# Side-chain swaps in a nanobody against restriction endonuclease subunit S

The target is restriction endonuclease subunit S from Pseudomonadota.

Target sequence: MPAEALCEAVIDCKNRTPPETADGHPVIRTPNVRDGKLVWIDLAFTDAASYEVWTARGRPKAGDVVITREAPFGEARVIPEQVYAPCLGQRMMMYQTAPGKLRADYLVYAIYSHRVQKRLFELAGGSTVGHIRVGDIRTLSIPHPMEVNEQERIASALNGISNGLKDAANTHKKLCSIKQGLMEDLLTGERRVTQLLAQAETQ

Starting nanobody, numbered sequentially along the chain: DVQLQASGGGSVQAGGSLRLSCVASQNLFSFESLGWYRQVPGSQRERVALIQYGLIGYAGSVEGRFTISRDNAKNSIYLQMNNLKPEDSAVYYCRAHNKNDYWGQGTQVTVSS

Predicted complex (target, then binder):
């Protein structure tokens, strides 16, 4: 079933990024969506007047799913509640999912599935540097259970796994930093192994 | 009439760390945006980090190395700068914005190679 049939709206942005200002409304651009996350590199904002123009077709809000069409393509994220009054830059689109047909969290997981990613790659002309047409984003075939409750169960299970992976990665990063610090201290002579063994035995 | 007092600059070797502080003369909740900017003589100020309605963002050149934070009880904002590079050398300014712009007086950061 095409994505637009499961959404209240599928909205493309204007064919240009809004004028940049020092602060104001955040502008979600394609570099800001990576691996299902928002990454605010090279912070972009626009003023209230431009916000009204760039959101005339629909206002992005918490719960909407943004997707990239180019540079990169096929990256997606549910807009989280803490992102206040954003608008979309060039080459961004959003899905406003229809309650009772498609959950936003499920949709992001479905977009990142191997099947959908392969289809997006094909739609981009078989190249990682290609682009996907607005019409192809509207009609993207989404594998989904007919029951929204099943979508909820699937998304909840995947959310649990994703959170566990995040926690494990943070722990791994912390342990790597500890190892590197100890290696520097021990190899440079700043700490002696005898001191560390004595500390470990008293704990 | 808002005053911002910036401090914490200094000289450090490459790879080192510094923590900048900025104390506001009034409650931080009265501002829509709080941030840190930097300027090298002859260049325009560039935004380094900001907080706006809980959104925290960074310039790409400092992402992963710098952390902006706030302490509302102390009316203070901070910039923790790790793994400093010579190109981070600049005068750093804190900014608070609502309907008006308020700037700290600046604090010099110098990173030697």

Every effect reported here rests on a computed assessment of a predicted interface, so neither structures nor outcomes are measured.

## L55F

Leu55, in the binder's CDR2, rests against target Pro26 and Trp40. Swapping it for phenylalanine is predicted to weaken binding, and the starting design remains the running best. The variant cannot be placed reliably on the target, so its contacts are unknown. The ring is still hydrophobic but may be too large or rigid for this space.

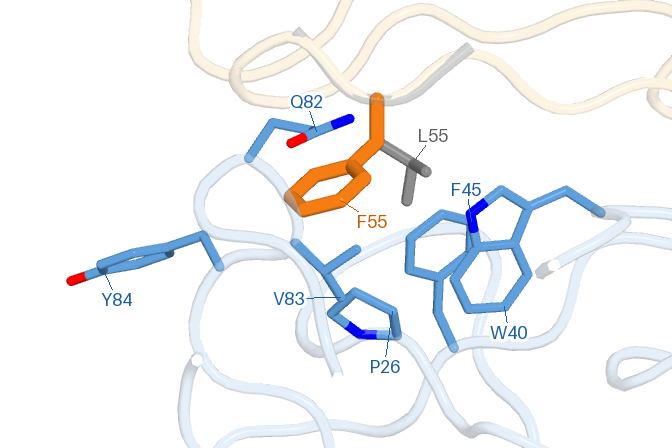
L55F laid onto the earlier pose, with the old side chain in gray, the new one in orange and target residues, including Pro26 and Trp40, in blue. Here and below, any dashes link polar atoms that lie close in one sampled model; the text counts only contacts that most of the models share.

## Y58T

Binder Tyr58, in CDR2, forms backbone-to-backbone hydrogen bonds with target Trp40 and Asp42. With threonine here, predicted affinity is essentially unchanged, and the swap is not kept. Thr58 makes the same bonds, probably because main-chain pairing does not need the aromatic ring.

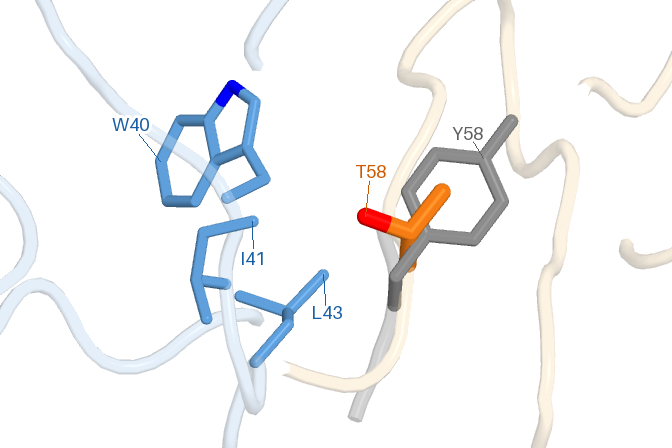
Y58T beside target Trp40, Ile41 and Leu43.

## I56L

This swap turns CDR2 residue Ile56, which only grazes target Trp40, into its isomer leucine. Predicted affinity falls, so isoleucine stays. No dependable pose emerges, and so marginal a contact does not explain the loss. Isoleucine's branching next to the backbone may help shape CDR2.

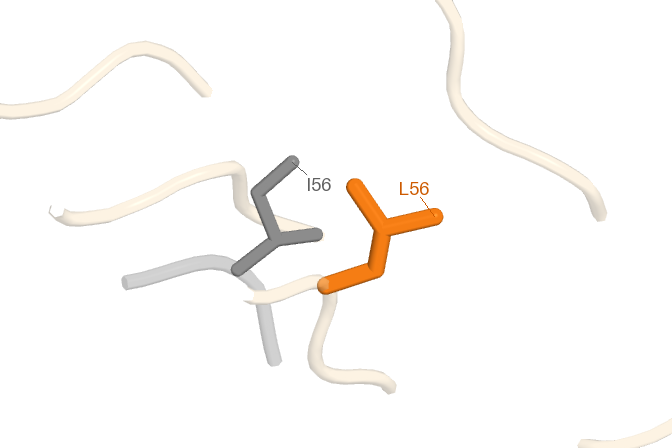
I56L, with no target residue close enough to be drawn.

## L50T

Binder Leu50, in CDR2, lies against the ring of target Phe45. Threonine in its place is predicted to weaken binding and is dropped. The variant's position is uncertain, but a shorter, more polar side chain would be expected to cover that ring less well.

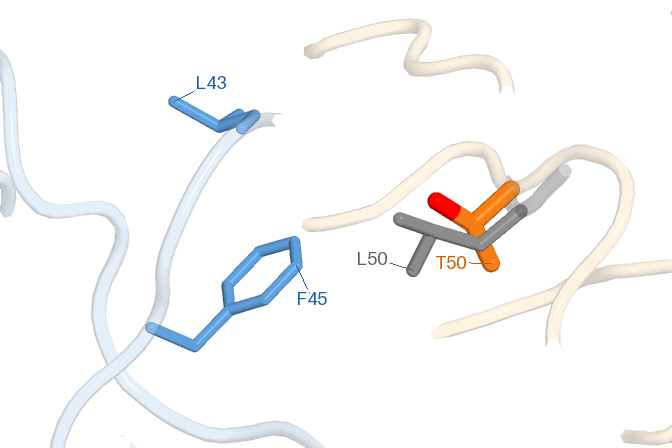
L50T near target Leu43 and Phe45.

## I56D

Aspartate puts a negative charge at binder position 56, where isoleucine lightly brushes target Trp40. Predicted affinity falls below that of the running best, which is retained. The new contacts cannot be assigned. Since both a hydrophobic and a charged replacement fare worse, isoleucine's particular shape may be what matters.

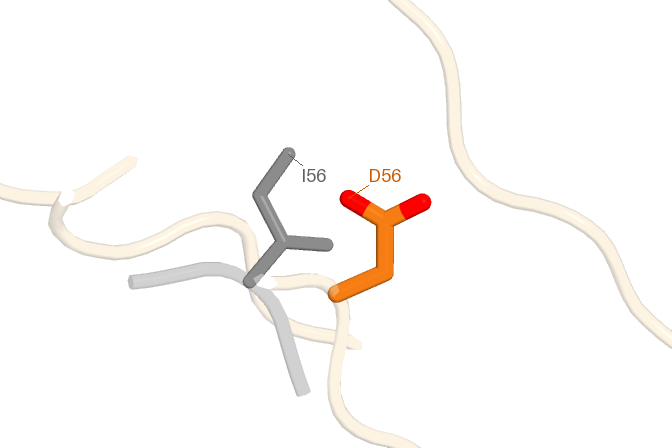
I56D, with no target residue within drawing range.

## G57L

Gly57, in the binder's CDR2, has no side chain and makes only faint contact with target Trp40. Introducing leucine is predicted to weaken binding, and the variant is set aside. It has no trustworthy pose. One possibility is that leucine is too bulky for a spot just beside where the two backbones pair.

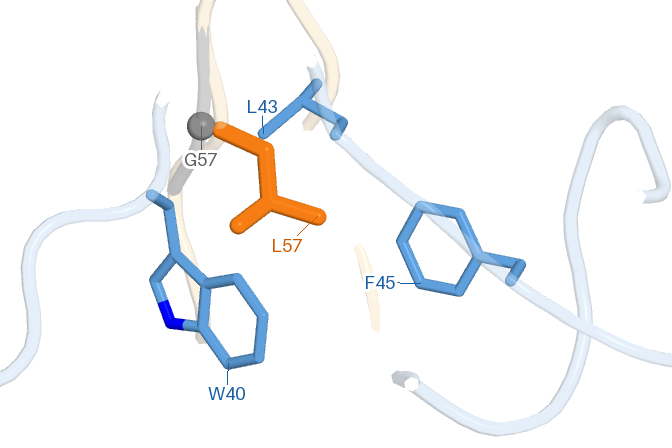
G57L superimposed on the earlier pose, with target Trp40, Leu43 and Phe45.

## L55K

Lysine replaces binder Leu55, the residue that leans on target Pro26 and Trp40. The result is a fall in predicted affinity, so leucine is kept. Although the binding geometry is unresolved, a charged amine is probably costly to strip of water against these largely nonpolar rings.

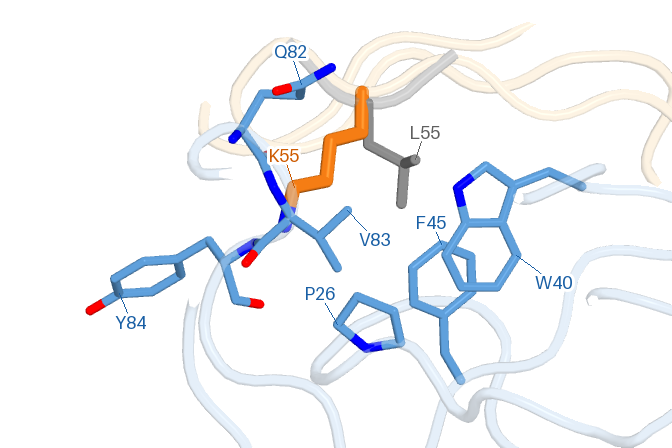
L55K laid onto the earlier pose, near target Pro26, Trp40 and Phe45.

## H97G

His97, in the binder's CDR3, sits against target Asp23, and glycine removes its side chain entirely. The swap is predicted to weaken binding and is not adopted. The modelled complex is too uncertain to interpret. Lost contact with Asp23 or a more flexible CDR3 could be responsible.

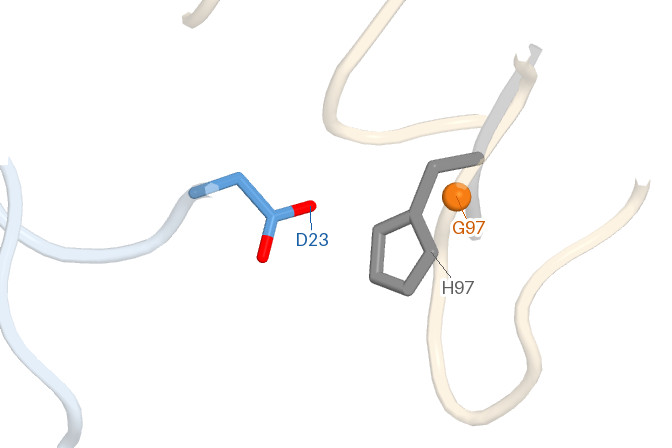
H97G beside target Asp23.

## H97R

Arginine at the same binder position offers a positive charge where histidine meets target Asp23. Predicted affinity falls, leaving His97 in place. There is no reliable pose to show a new salt bridge. Taken with the glycine variant, this suggests that histidine's compact ring fits in a way that charge alone cannot replace.

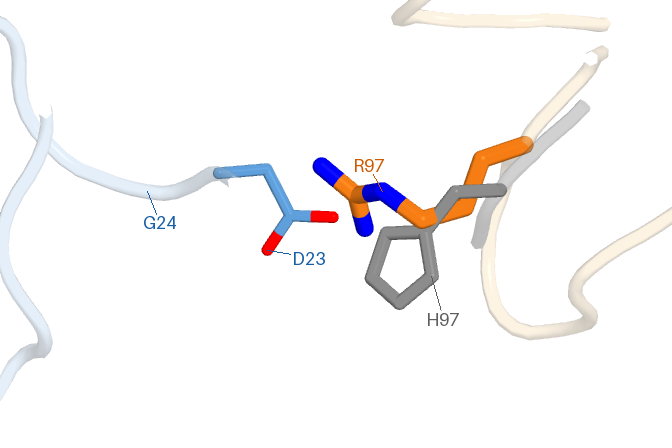
H97R near target Asp23 and Gly24.

## L55N

Asparagine is polar but close in size to binder Leu55, which contacts target Pro26 and Trp40. This swap is predicted to weaken binding, and the running best stands. The variant's contacts are undetermined. With phenylalanine, lysine and asparagine all disfavored, the position appears to need both leucine's shape and its nonpolar character.

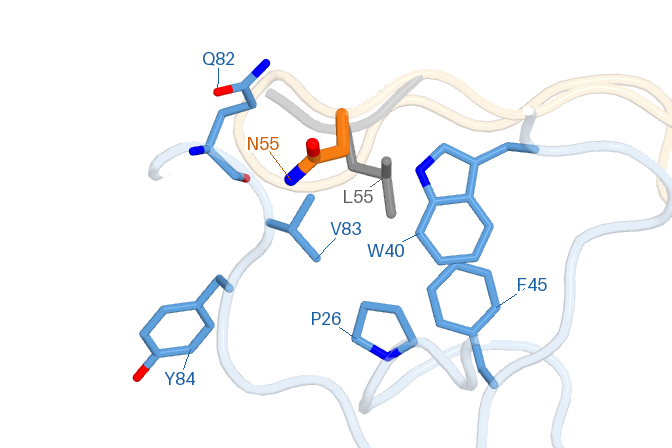
L55N overlaid on the earlier pose, near target Pro26, Trp40 and Phe45.

## Y58R

Arginine replaces binder Tyr58, whose main chain pairs with target Trp40 and Asp42. Predicted affinity falls, and tyrosine is retained. No clear binding arrangement is found, and the original backbone bonds do not explain why. Threonine is tolerated here, so arginine's length or charge is a likelier cause than loss of the ring.

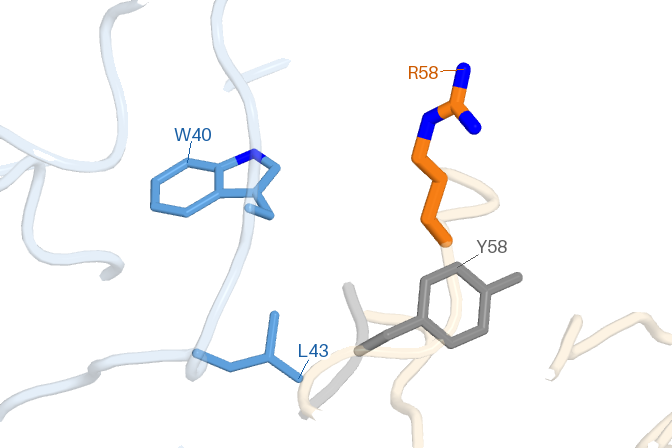
Y58R laid onto the earlier pose, with target Trp40 and Leu43.

## Y53W

Binder Tyr53, in CDR2, just reaches target Gln82 and Tyr84. Enlarging it to tryptophan is predicted to weaken binding, so the swap is discarded. The variant cannot be positioned with confidence, and the slight original contacts offer little explanation. The larger indole may be hard to accommodate.

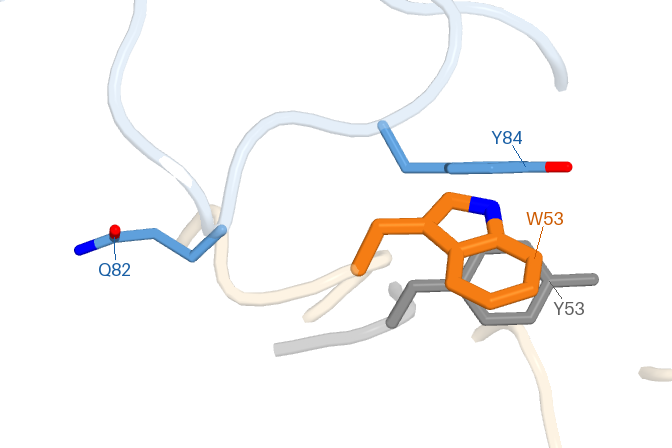
Y53W beside target Gln82 and Tyr84.

## R95Y

Arg95, in the binder's CDR3, forms a salt bridge with target Asp23. When tyrosine takes its place, predicted affinity falls, and the running best keeps arginine. The new pose is unreliable, but a neutral phenol cannot form that ion pair, which probably accounts for the loss.

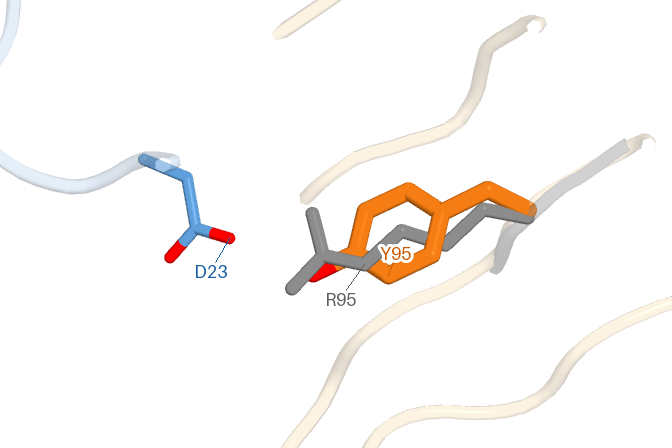
R95Y superimposed on the earlier pose, with target Asp23.

## Q52Y

Binder Gln52, in CDR2, hydrogen-bonds to the backbone of target Gly24 and touches target Phe45. Swapping it for tyrosine is predicted to strengthen binding greatly, and this variant becomes the running best.

Tyr52 keeps both interactions and adds packing against target Pro26. Elsewhere, binder framework residue Glu63 gains a salt bridge with target Arg34, while binder Arg47 loses its hydrogen bond to the backbone of target Ala22 and its contact with Phe45. Tyrosine probably suits the site because it preserves a hydrogen bond while presenting a broad ring to proline and phenylalanine. The changes in the framework contacts may also contribute.

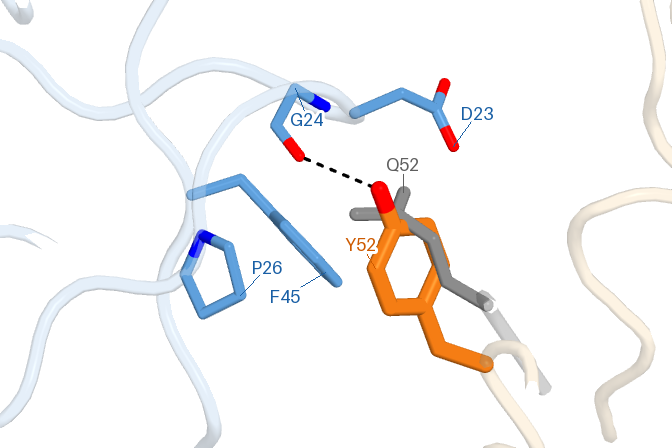
Q52Y among target Asp23, Gly24, Pro26 and Phe45.

## G57S

On the design carrying Q52Y, serine replaces binder Gly57, which scarcely meets target Trp40. Predicted affinity rises, and the swap joins the running best.

Ser57 hydrogen-bonds to the backbone of target Trp40 and Leu43 and nestles against both residues. Binder Asp101 also comes close to the like-charged target Asp23, as it does in the starting design, without cancelling the gain. A small hydroxyl side chain seems able to reach main-chain groups where leucine may not fit, although the leucine variant lacks Q52Y and is not strictly comparable.

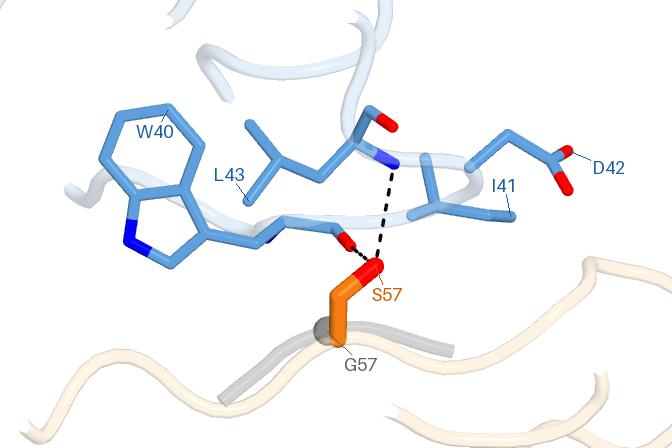
G57S alongside target Trp40, Ile41, Asp42 and Leu43.

## G54A

Binder Gly54, in CDR2, has no consistent contact with the target. Changing it to alanine, with Q52Y and G57S in place, is predicted to strengthen binding, and the swap is carried forward. Ala54 now touches target Gln82. The added methyl group probably supplies some packing, and it may also restrict the loop's flexibility.

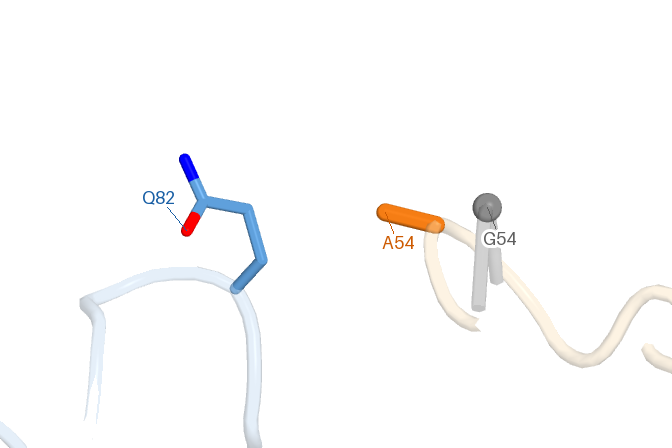
G54A beside target Gln82.

## Q52Y, G54A and G57S together

The best design overall carries these three CDR2 swaps. Its predicted affinity is far above that of the starting nanobody, and its interface is modelled with confidence.

Final sequence: DVQLQASGGGSVQAGGSLRLSCVASQNLFSFESLGWYRQVPGSQRERVALIYYALISYAGSVEGRFTISRDNAKNSIYLQMNNLKPEDSAVYYCRAHNKNDYWGQGTQVTVSS

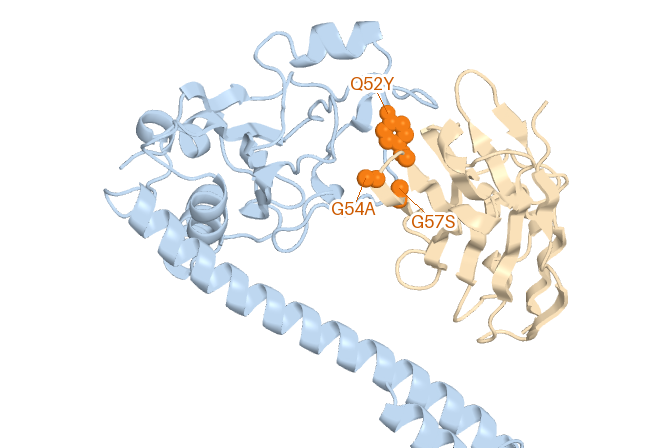
The whole final complex, with the target in pale blue, the binder in pale orange and the side chains that differ from the start as orange spheres.

## What the predictions favor against this target

The predictions favor a binder whose CDR2 covers target Pro26, Trp40 and Phe45 with well-fitted hydrophobic side chains. In the final design, binder Leu50 meets Phe45 and binder Leu55 meets Trp40. Tyrosine at binder position 52, the swap with the largest predicted gain, spans Pro26 and Phe45 while bonding to the backbone of target Gly24.

They also favor hydrogen bonds along the target loop from Trp40 to Leu43. Binder Ser57 and Arg47 engage its main chain, and the backbones of binder Tyr58 and Gly60 bond to target Asp42. Small additions suit two former glycines of the binder: serine at 57 and alanine at 54, the latter against target Gln82. Binder position 58 accepts tyrosine or threonine.

Among the target's charged residues, Asp23 is best met by binder Arg95 and His97, and Arg34 pairs with binder Glu63. Binder Asp101 remains near Asp23, a possible repulsion that no variant tests.

The binder changes to avoid, on these predictions, are polar, charged or aromatic replacements at 55, threonine at 50, bulky leucine at 57, arginine at 58, tryptophan at 53, and loss of Arg95 or His97. Ile56 is also best retained, even though it makes very little contact with the target.